Fitting a nanobody to a putative quinol monooxygenase

How can a binder grip a surface that is both oily and charged? This site, on a putative quinol monooxygenase from Campylobacter concisus, mixes aromatic rings with acidic and basic side chains along helices and a neighbouring strand. Covering nonpolar surface releases water, but any polar group buried along the way needs a new partner.

Target sequence: MTNLSLKAKSDAKFEKIIKKYMQKSVDDAAFAQFAFSQKEAPNKWILVEIYKDEASFESYRHSENYKAYAKERAGLIDEFDGFALKNETSFSKVKF

Starting nanobody: QVQLQESGGGLVQAGGSLRLSCATSTHIFGFAQMAWFRQAPGKEREFVAVLNLLEGTTDYANSVKNRFTISRDNAKNTVYLQMNSLKPEDTAVYYCAASTKVRDRMTPEDAKNWGQGTQVTVSS

Folding the sequences together gives this model.
Amino acid sequence: MTNLSLKAKSDAKFEKIIKKYMQKSVDDAAFAQFAFSQKEAPNKWILVEIYKDEASFESYRHSENYKAYAKERAGLIDEFDGFALKNETSFSKVKF
Amino acid sequence: QVQLQESGGGLVQAGGSLRLSCATSTHIFGFAQMAWFRQAPGKEREFVAVLNLLEGTTDYANSVKNRFTISRDNAKNTVYLQMNSLKPEDTAVYYCAASTKVRDRMTPEDAKNWGQGTQVTVSS
């Protein structure tokens, strides 16, 4: 999971970048990815990335797709706080 | 808790080189910046170098510019400080620090996590 804040007026550009690269990530490596922005604070985002295992995550981190993503988002981020989460329990009407 | 551990300190003659390492207990991409600070006896902790982990940019204190290089190894979750042309005034305890804030330089107040420090001693 990543909790991030964008620099002022960066939300529209970041949204385009995220849409492009999250689709590629799910196609290539990730099991699922979600991006949320706050309704009343459009520069504040939460990213949730789900991988099958640690190896899939490490493979993505070293991919050309990740490198291109990192380059395009350059200069848009003011604060970035990432951490790994353990899935303790989950419930869903639709199985992920 | 994220833990930072410095290594590579020691005694070296003036003009010599050392490479410090800062290993993290987790992936370094969870931070926005990593930096090195140093503290000589009786002095305040001072900024040495910063690496922006998101963009790959660096900055240095004027006293170490062109002698020190900050770098990273993403596969090892490690940040390095290569110290060349060492001088007696470089003698200090060196600390690594991590922050979630994107700034031109890290301040001690920005740091979320600190290492325990590694001693560097440069003899004349």

The structures are predicted, and every verdict on binding is computed from their interfaces rather than measured. Numbering runs sequentially along each chain, without an antibody scheme. All mutations are in the binder, and each candidate is built on the running best, initially the starting nanobody.

1. Q: Could E55F cost the binder some of its predicted grip? A: Yes, the modelled grip loosens sharply. Binder E55, in CDR2, rests against target A74 and hydrogen-bonds to the backbone of G75. Phenylalanine cannot make that bond and may be too bulky for this loop, though the variant has no reliable pose to examine.

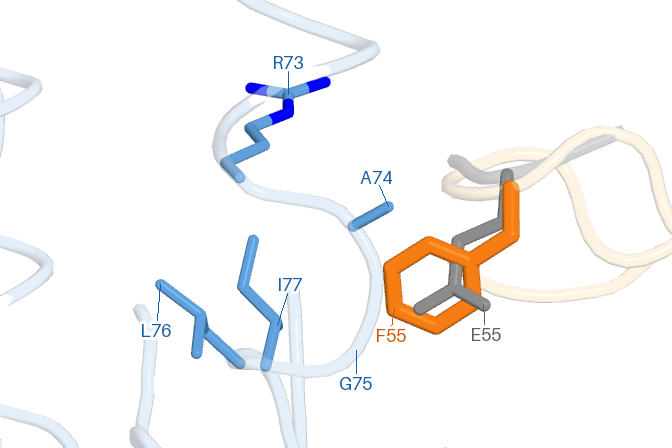
E55F laid onto the earlier pose near target A74 and G75, with the old side chain gray, the new one orange and target residues blue. Here and below, any dashes link polar atoms that lie close in one sampled model; the text follows the consensus of the predictions, so the two can differ.

2. Q: Is predicted binding preserved in the F29D/G30L variant? A: Yes, essentially preserved. In CDR1, aspartate gives up phenylalanine's contact with target F57 but forms a salt bridge with R61. Leucine keeps glycine's backbone bond to target G82 and adds packing against G82, F83 and A84. Gains and losses may cancel, and neither mutation is carried forward.

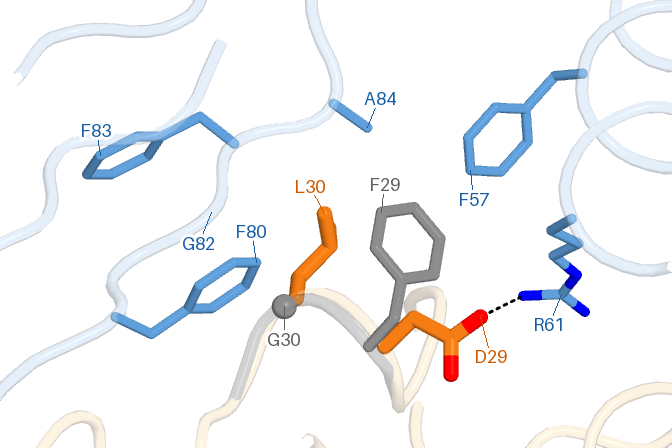
F29D/G30L beside target F57, R61, G82, F83 and A84.

3. Q: Compared with the running best, does A32L/T100N improve predicted binding? A: No, it declines steeply. Binder A32 only grazes target F80, while T100, in CDR3, pairs with the F80 backbone and hydrogen-bonds to E79. Either replacement might disturb the fit along this strand, but with no dependable pose the cause stays open.

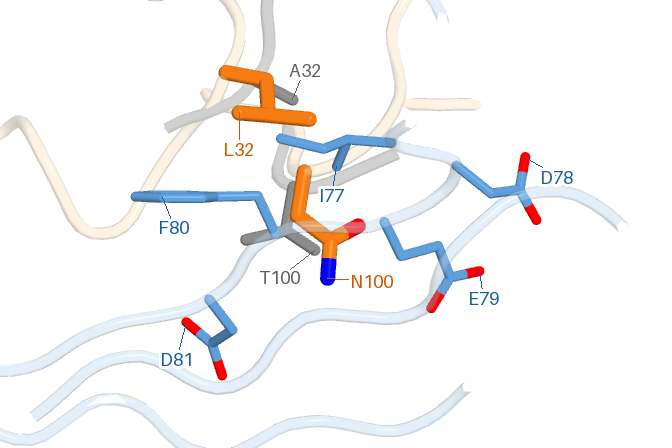
A32L/T100N along the target segment from I77 to D81.

4. Q: How does F29W/G30L/L54Q/V102I look for binding? A: Promising: predicted binding improves. Binder W29 lies against target R61 and Y66, rather than F57 and R61, and L30 adds packing against G82 and F83. Binder Q54 trades contact with target I77 for a hydrogen bond to R73 while still touching F80. Binder I102 keeps the contact with target I77 and the backbone bond to D78. Broader nonpolar coverage and the new hydrogen bond plausibly help, but no mutation can be credited alone. All four enter the running best.

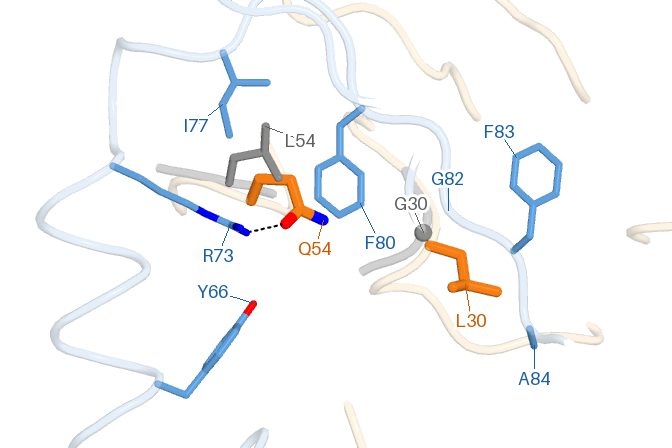
G30L and L54Q with target R73, I77, F80, G82 and F83.

5. Q: If L30V/F31Y/Q54K/T100N were the only difference from the running best, would predicted binding remain the same? A: No, it would fall greatly, and the pose becomes uncertain. Valine shortens the side chain covering target G82 and F83, and lysine puts a positive charge where glutamine bonds to target R73. Both are plausible problems, but the mutations at 31 and 100, beside target F80, could also contribute.

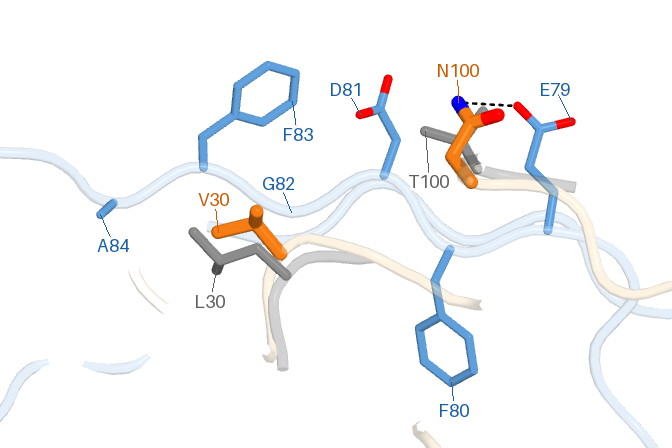
L30V and T100N along the target segment from E79 to A84.

6. Q: Does the H27K variant show enhanced predicted affinity? A: No, it is comparable. This CDR1 position exchanges a hydrogen bond with target E54 for a salt bridge, and binder W29 picks up contact with target F57. Charges pay to shed water when they pair, which may explain the lack of benefit. H27 stays.

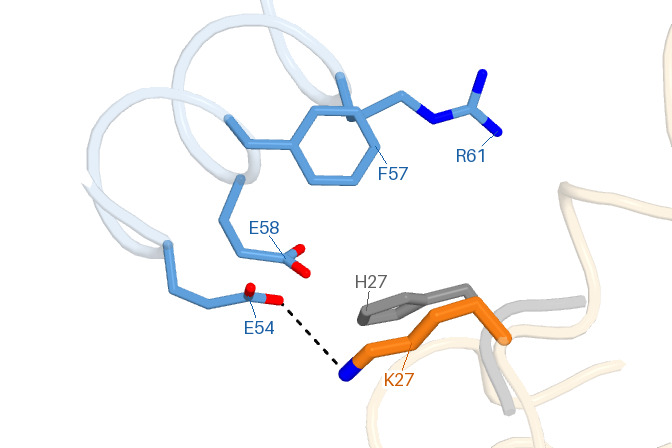
H27K near target E54, F57, E58 and R61.

7. Q: Could F31I cost the binder some of its predicted grip? A: No, the modelled grip tightens. Both residues merely brush target F80, so the effect may be indirect, through the shape of CDR1. Binder W29 gains contact with target F57, but it also does so in candidate 6 without benefit, so the contacts leave the gain unexplained. I31 joins the running best.

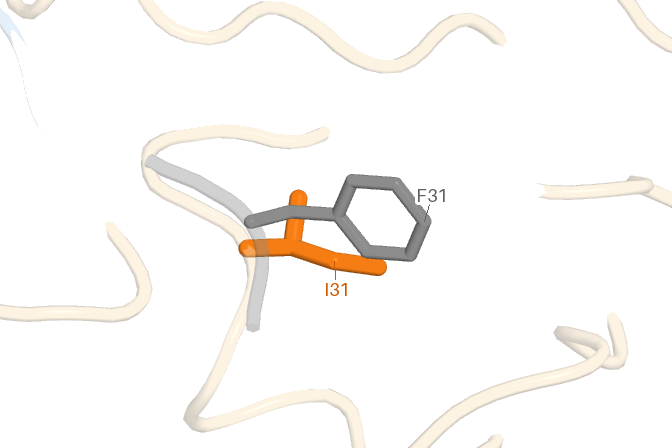
F31I, with no target residue close enough to be drawn.

8. Q: Is predicted binding preserved in the L30I/I31D variant? A: No, it is greatly reduced, and no trustworthy pose emerges. Binder L30 spreads over target G82, F83 and A84. Isoleucine branches closer to the backbone and may fit less well, while aspartate introduces charge at a nonpolar position in the loop. The two effects cannot be separated.

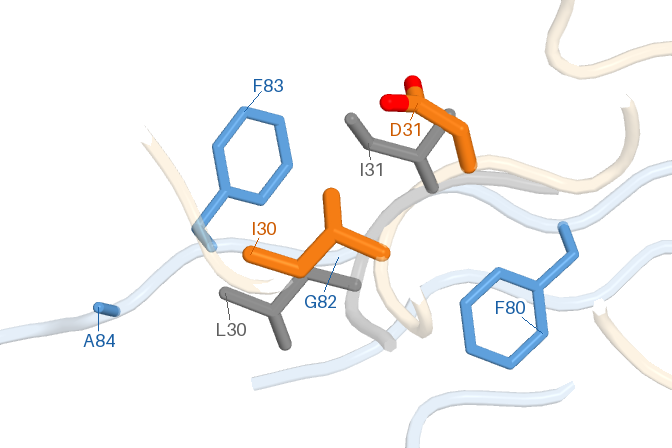
L30I/I31D near target F80, G82, F83 and A84.

9. Q: Compared with the running best, does L30S/I102R improve predicted binding? A: No, it drops steeply. Serine is too short to cover target F83 and A84 as leucine does, and arginine brings a charge to the nonpolar contact with target I77. Lost hydrophobic packing is a reasonable guess, though the variant cannot be placed with confidence.

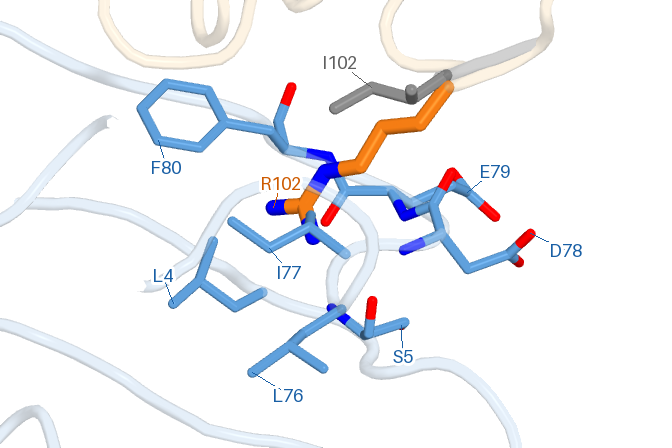
I102R laid onto the earlier pose near target I77, D78 and E79.

10. Q: How does L30D/I31F/Q54I/I102V look for binding? A: Very poor; predicted binding deteriorates badly, and the pose is unresolved. Positions 31 and 102 return to their starting residues, which the initial complex accommodates. That casts some suspicion on aspartate replacing leucine against target F83, and on isoleucine, which cannot hydrogen-bond to target R73.

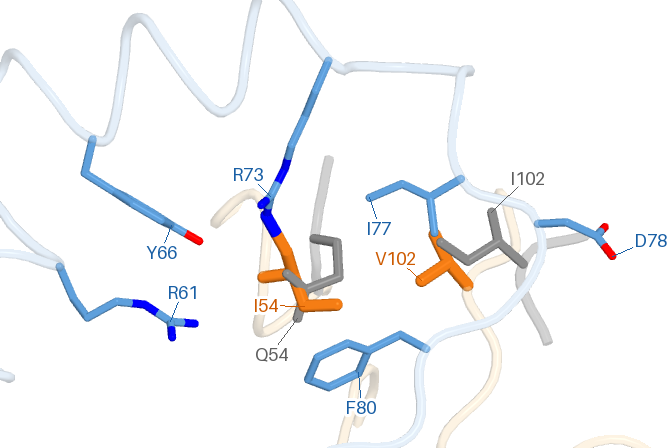
Q54I and I102V with target R73, I77, D78 and F80.

11. Q: If L30I/E55N/T100S/K112S were the only difference from the running best, would predicted binding remain the same? A: No, it would decrease greatly. Serine at 112, in CDR3, cannot keep lysine's salt bridge with target D81. The other mutations alter side chains that meet target F83, G75 and E79. With so much changed and no credible pose, the loss cannot be apportioned.

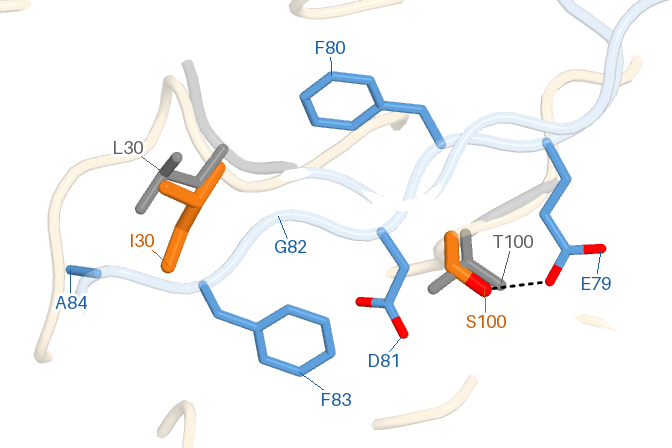
L30I and T100S beside target E79, F80, D81 and F83.

12. Q: Does the E55T variant show enhanced predicted affinity? A: No, it is diminished. Threonine still touches target A74 but loses the hydrogen bond to the G75 backbone. Together with E55F, this suggests that the position needs a hydrogen-bonding group with glutamate's reach.

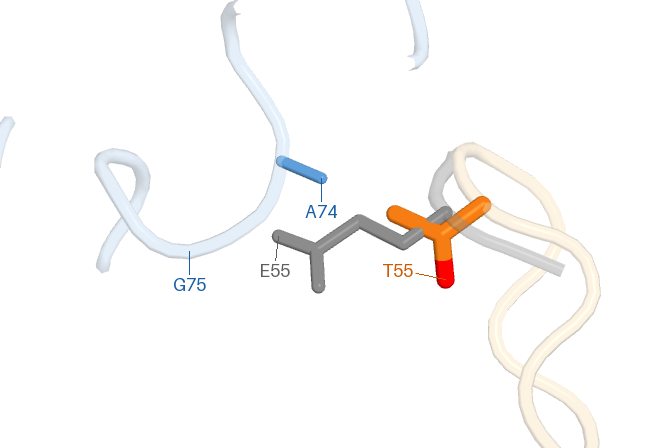
E55T beside target A74 and G75.

13. Q: Could I28P/W29F/L30F/I102V cost the binder some of its predicted grip? A: Yes, the modelled grip loosens drastically. Binder I28 has no lasting target contact, but proline could bend CDR1. The same loop also gets a smaller ring against target F57 and R61 and a bulkier group against F83, while CDR3 loses a methyl group near target I77. No convincing pose is available to distinguish these effects.

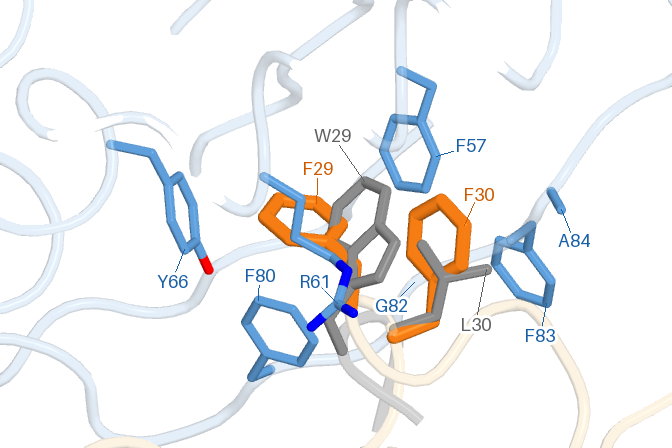
W29F and L30F near target F57, R61, Y66 and F83.

14. Q: Is predicted binding preserved in the T100W variant? A: No, it is reduced. Tryptophan keeps the backbone bond to target F80 and lies against E79 and D81, but threonine's hydrogen bond to E79 disappears. A large ring may sit poorly between two acids, with the lost bond perhaps adding to the cost.

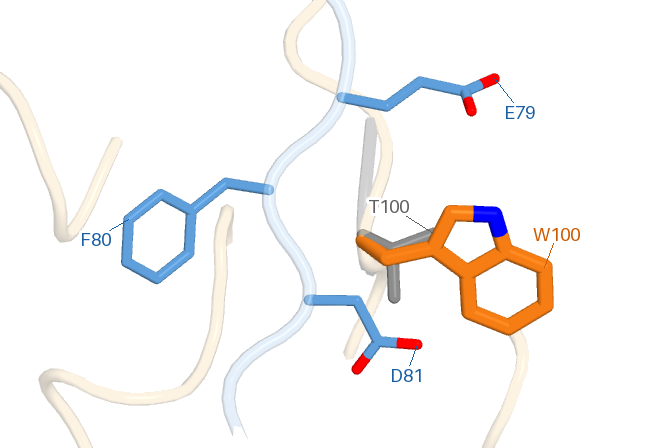
T100W beside target E79, F80 and D81.

15. Q: Compared with the running best, does R103Y improve predicted binding? A: No, it declines. Binder R103, in CDR3, forms a salt bridge with target D78 and a hydrogen bond to its backbone. Tyrosine keeps no consistent contact at all, so this acid probably calls for a long, positively charged partner.

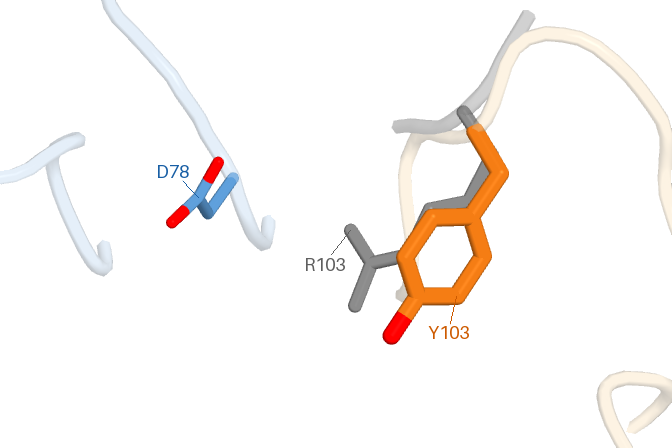
R103Y near target D78.

16. Q: How does L30E look for binding? A: Poor; predicted binding deteriorates. Glutamate keeps the backbone bond to target G82 and still touches G82, F83 and A84, so the contacts alone do not explain the loss. The likely cost is pressing a charge against a nonpolar patch.

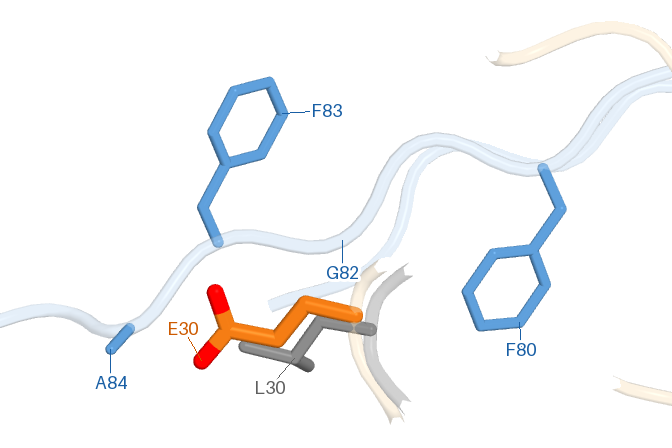
L30E beside target G82, F83 and A84.

17. Q: If H27W/I102K were the only difference from the running best, would predicted binding remain the same? A: No, it would fall sharply. Tryptophan touches target E54, F57 and A84 but loses histidine's hydrogen bond to E54. Lysine keeps the backbone bond to target D78 yet leaves I77, and neighbouring binder R103 loses its hold on D78. The CDR3 disruption looks the likelier cause, although neither mutation is tested alone.

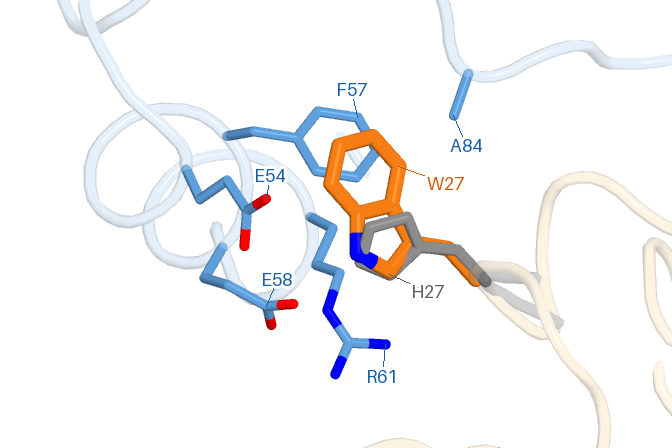
H27W near target E54, F57 and A84.

18. Q: Does the L30R/I31N variant show enhanced predicted affinity? A: No, it is greatly diminished. Arginine stays bonded to the target G82 backbone but leaves F83 and A84, while asparagine, like isoleucine, only skims F80. Binder H27 also slips off target F57. These polar replacements appear to undo CDR1's nonpolar packing.

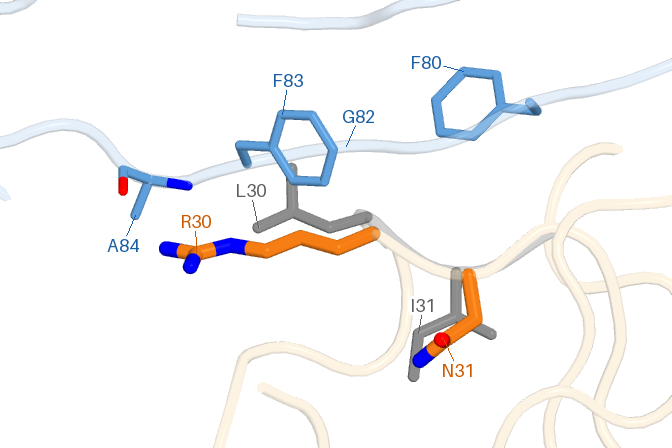
L30R/I31N near target F80, G82, F83 and A84.

19. Q: Could H27M/T100I cost the binder some of its predicted grip? A: No, the modelled grip tightens. Methionine keeps contact with target F57 without histidine's hydrogen bond to E54. Isoleucine retains the backbone bond to target F80 and contact with D81, but gives up the hydrogen bond to E79. Binder W29 gains one with target E58. The lost bonds thus seem dispensable here, which points toward bulk as the trouble with T100W. Both mutations are kept, and the credit belongs to the pair.

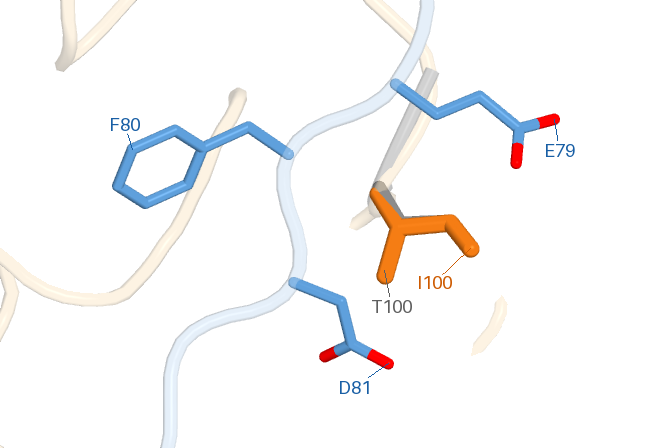
T100I beside target E79, F80 and D81.

The overall best is candidate 19, which carries H27M/F29W/G30L/F31I/L54Q/T100I/V102I. Its predicted binding is far better than the starting nanobody's, although the modelled interface is only moderately confident.

Final sequence: QVQLQESGGGLVQAGGSLRLSCATSTMIWLIAQMAWFRQAPGKEREFVAVLNLQEGTTDYANSVKNRFTISRDNAKNTVYLQMNSLKPEDTAVYYCAASIKIRDRMTPEDAKNWGQGTQVTVSS

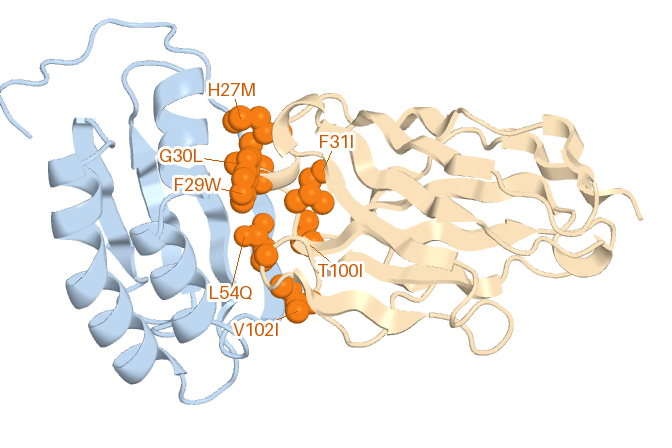
The whole final complex, with the target pale blue, the binder pale orange and side chains that differ from the start as orange spheres.

So what does this target want? The predictions favor backbone pairing along its strand, with binder positions 102, 100 and 30 meeting target D78, F80 and G82. Around those bonds they favor medium-sized nonpolar side chains: leucine at 30 over target F83 and A84, isoleucine at 102 against I77, and isoleucine at 100 beside D81. In the rest of CDR1, the best model has methionine at 27 against target F57, tryptophan at 29 across F57, R61, H62 and Y66, and isoleucine at 31 in a seemingly indirect role. Several of these residues arrive together, so their individual worth is uncertain.

The favored polar residues have definite partners. Binder E55 reaches the target G75 backbone and R103 pairs with target D78, and replacing either alone lowers predicted binding. Binder Q54 with target R73, and binder K112 with target D81, are less directly supported.

The predictions argue against a short or aromatic residue at 55, a large ring at 100, losing the arginine at 103, and charge at 30. From combined mutations only, they also discourage charge at 102 and polar residues at 31. An added salt bridge at 27 or 29 brings no predicted gain in these candidates.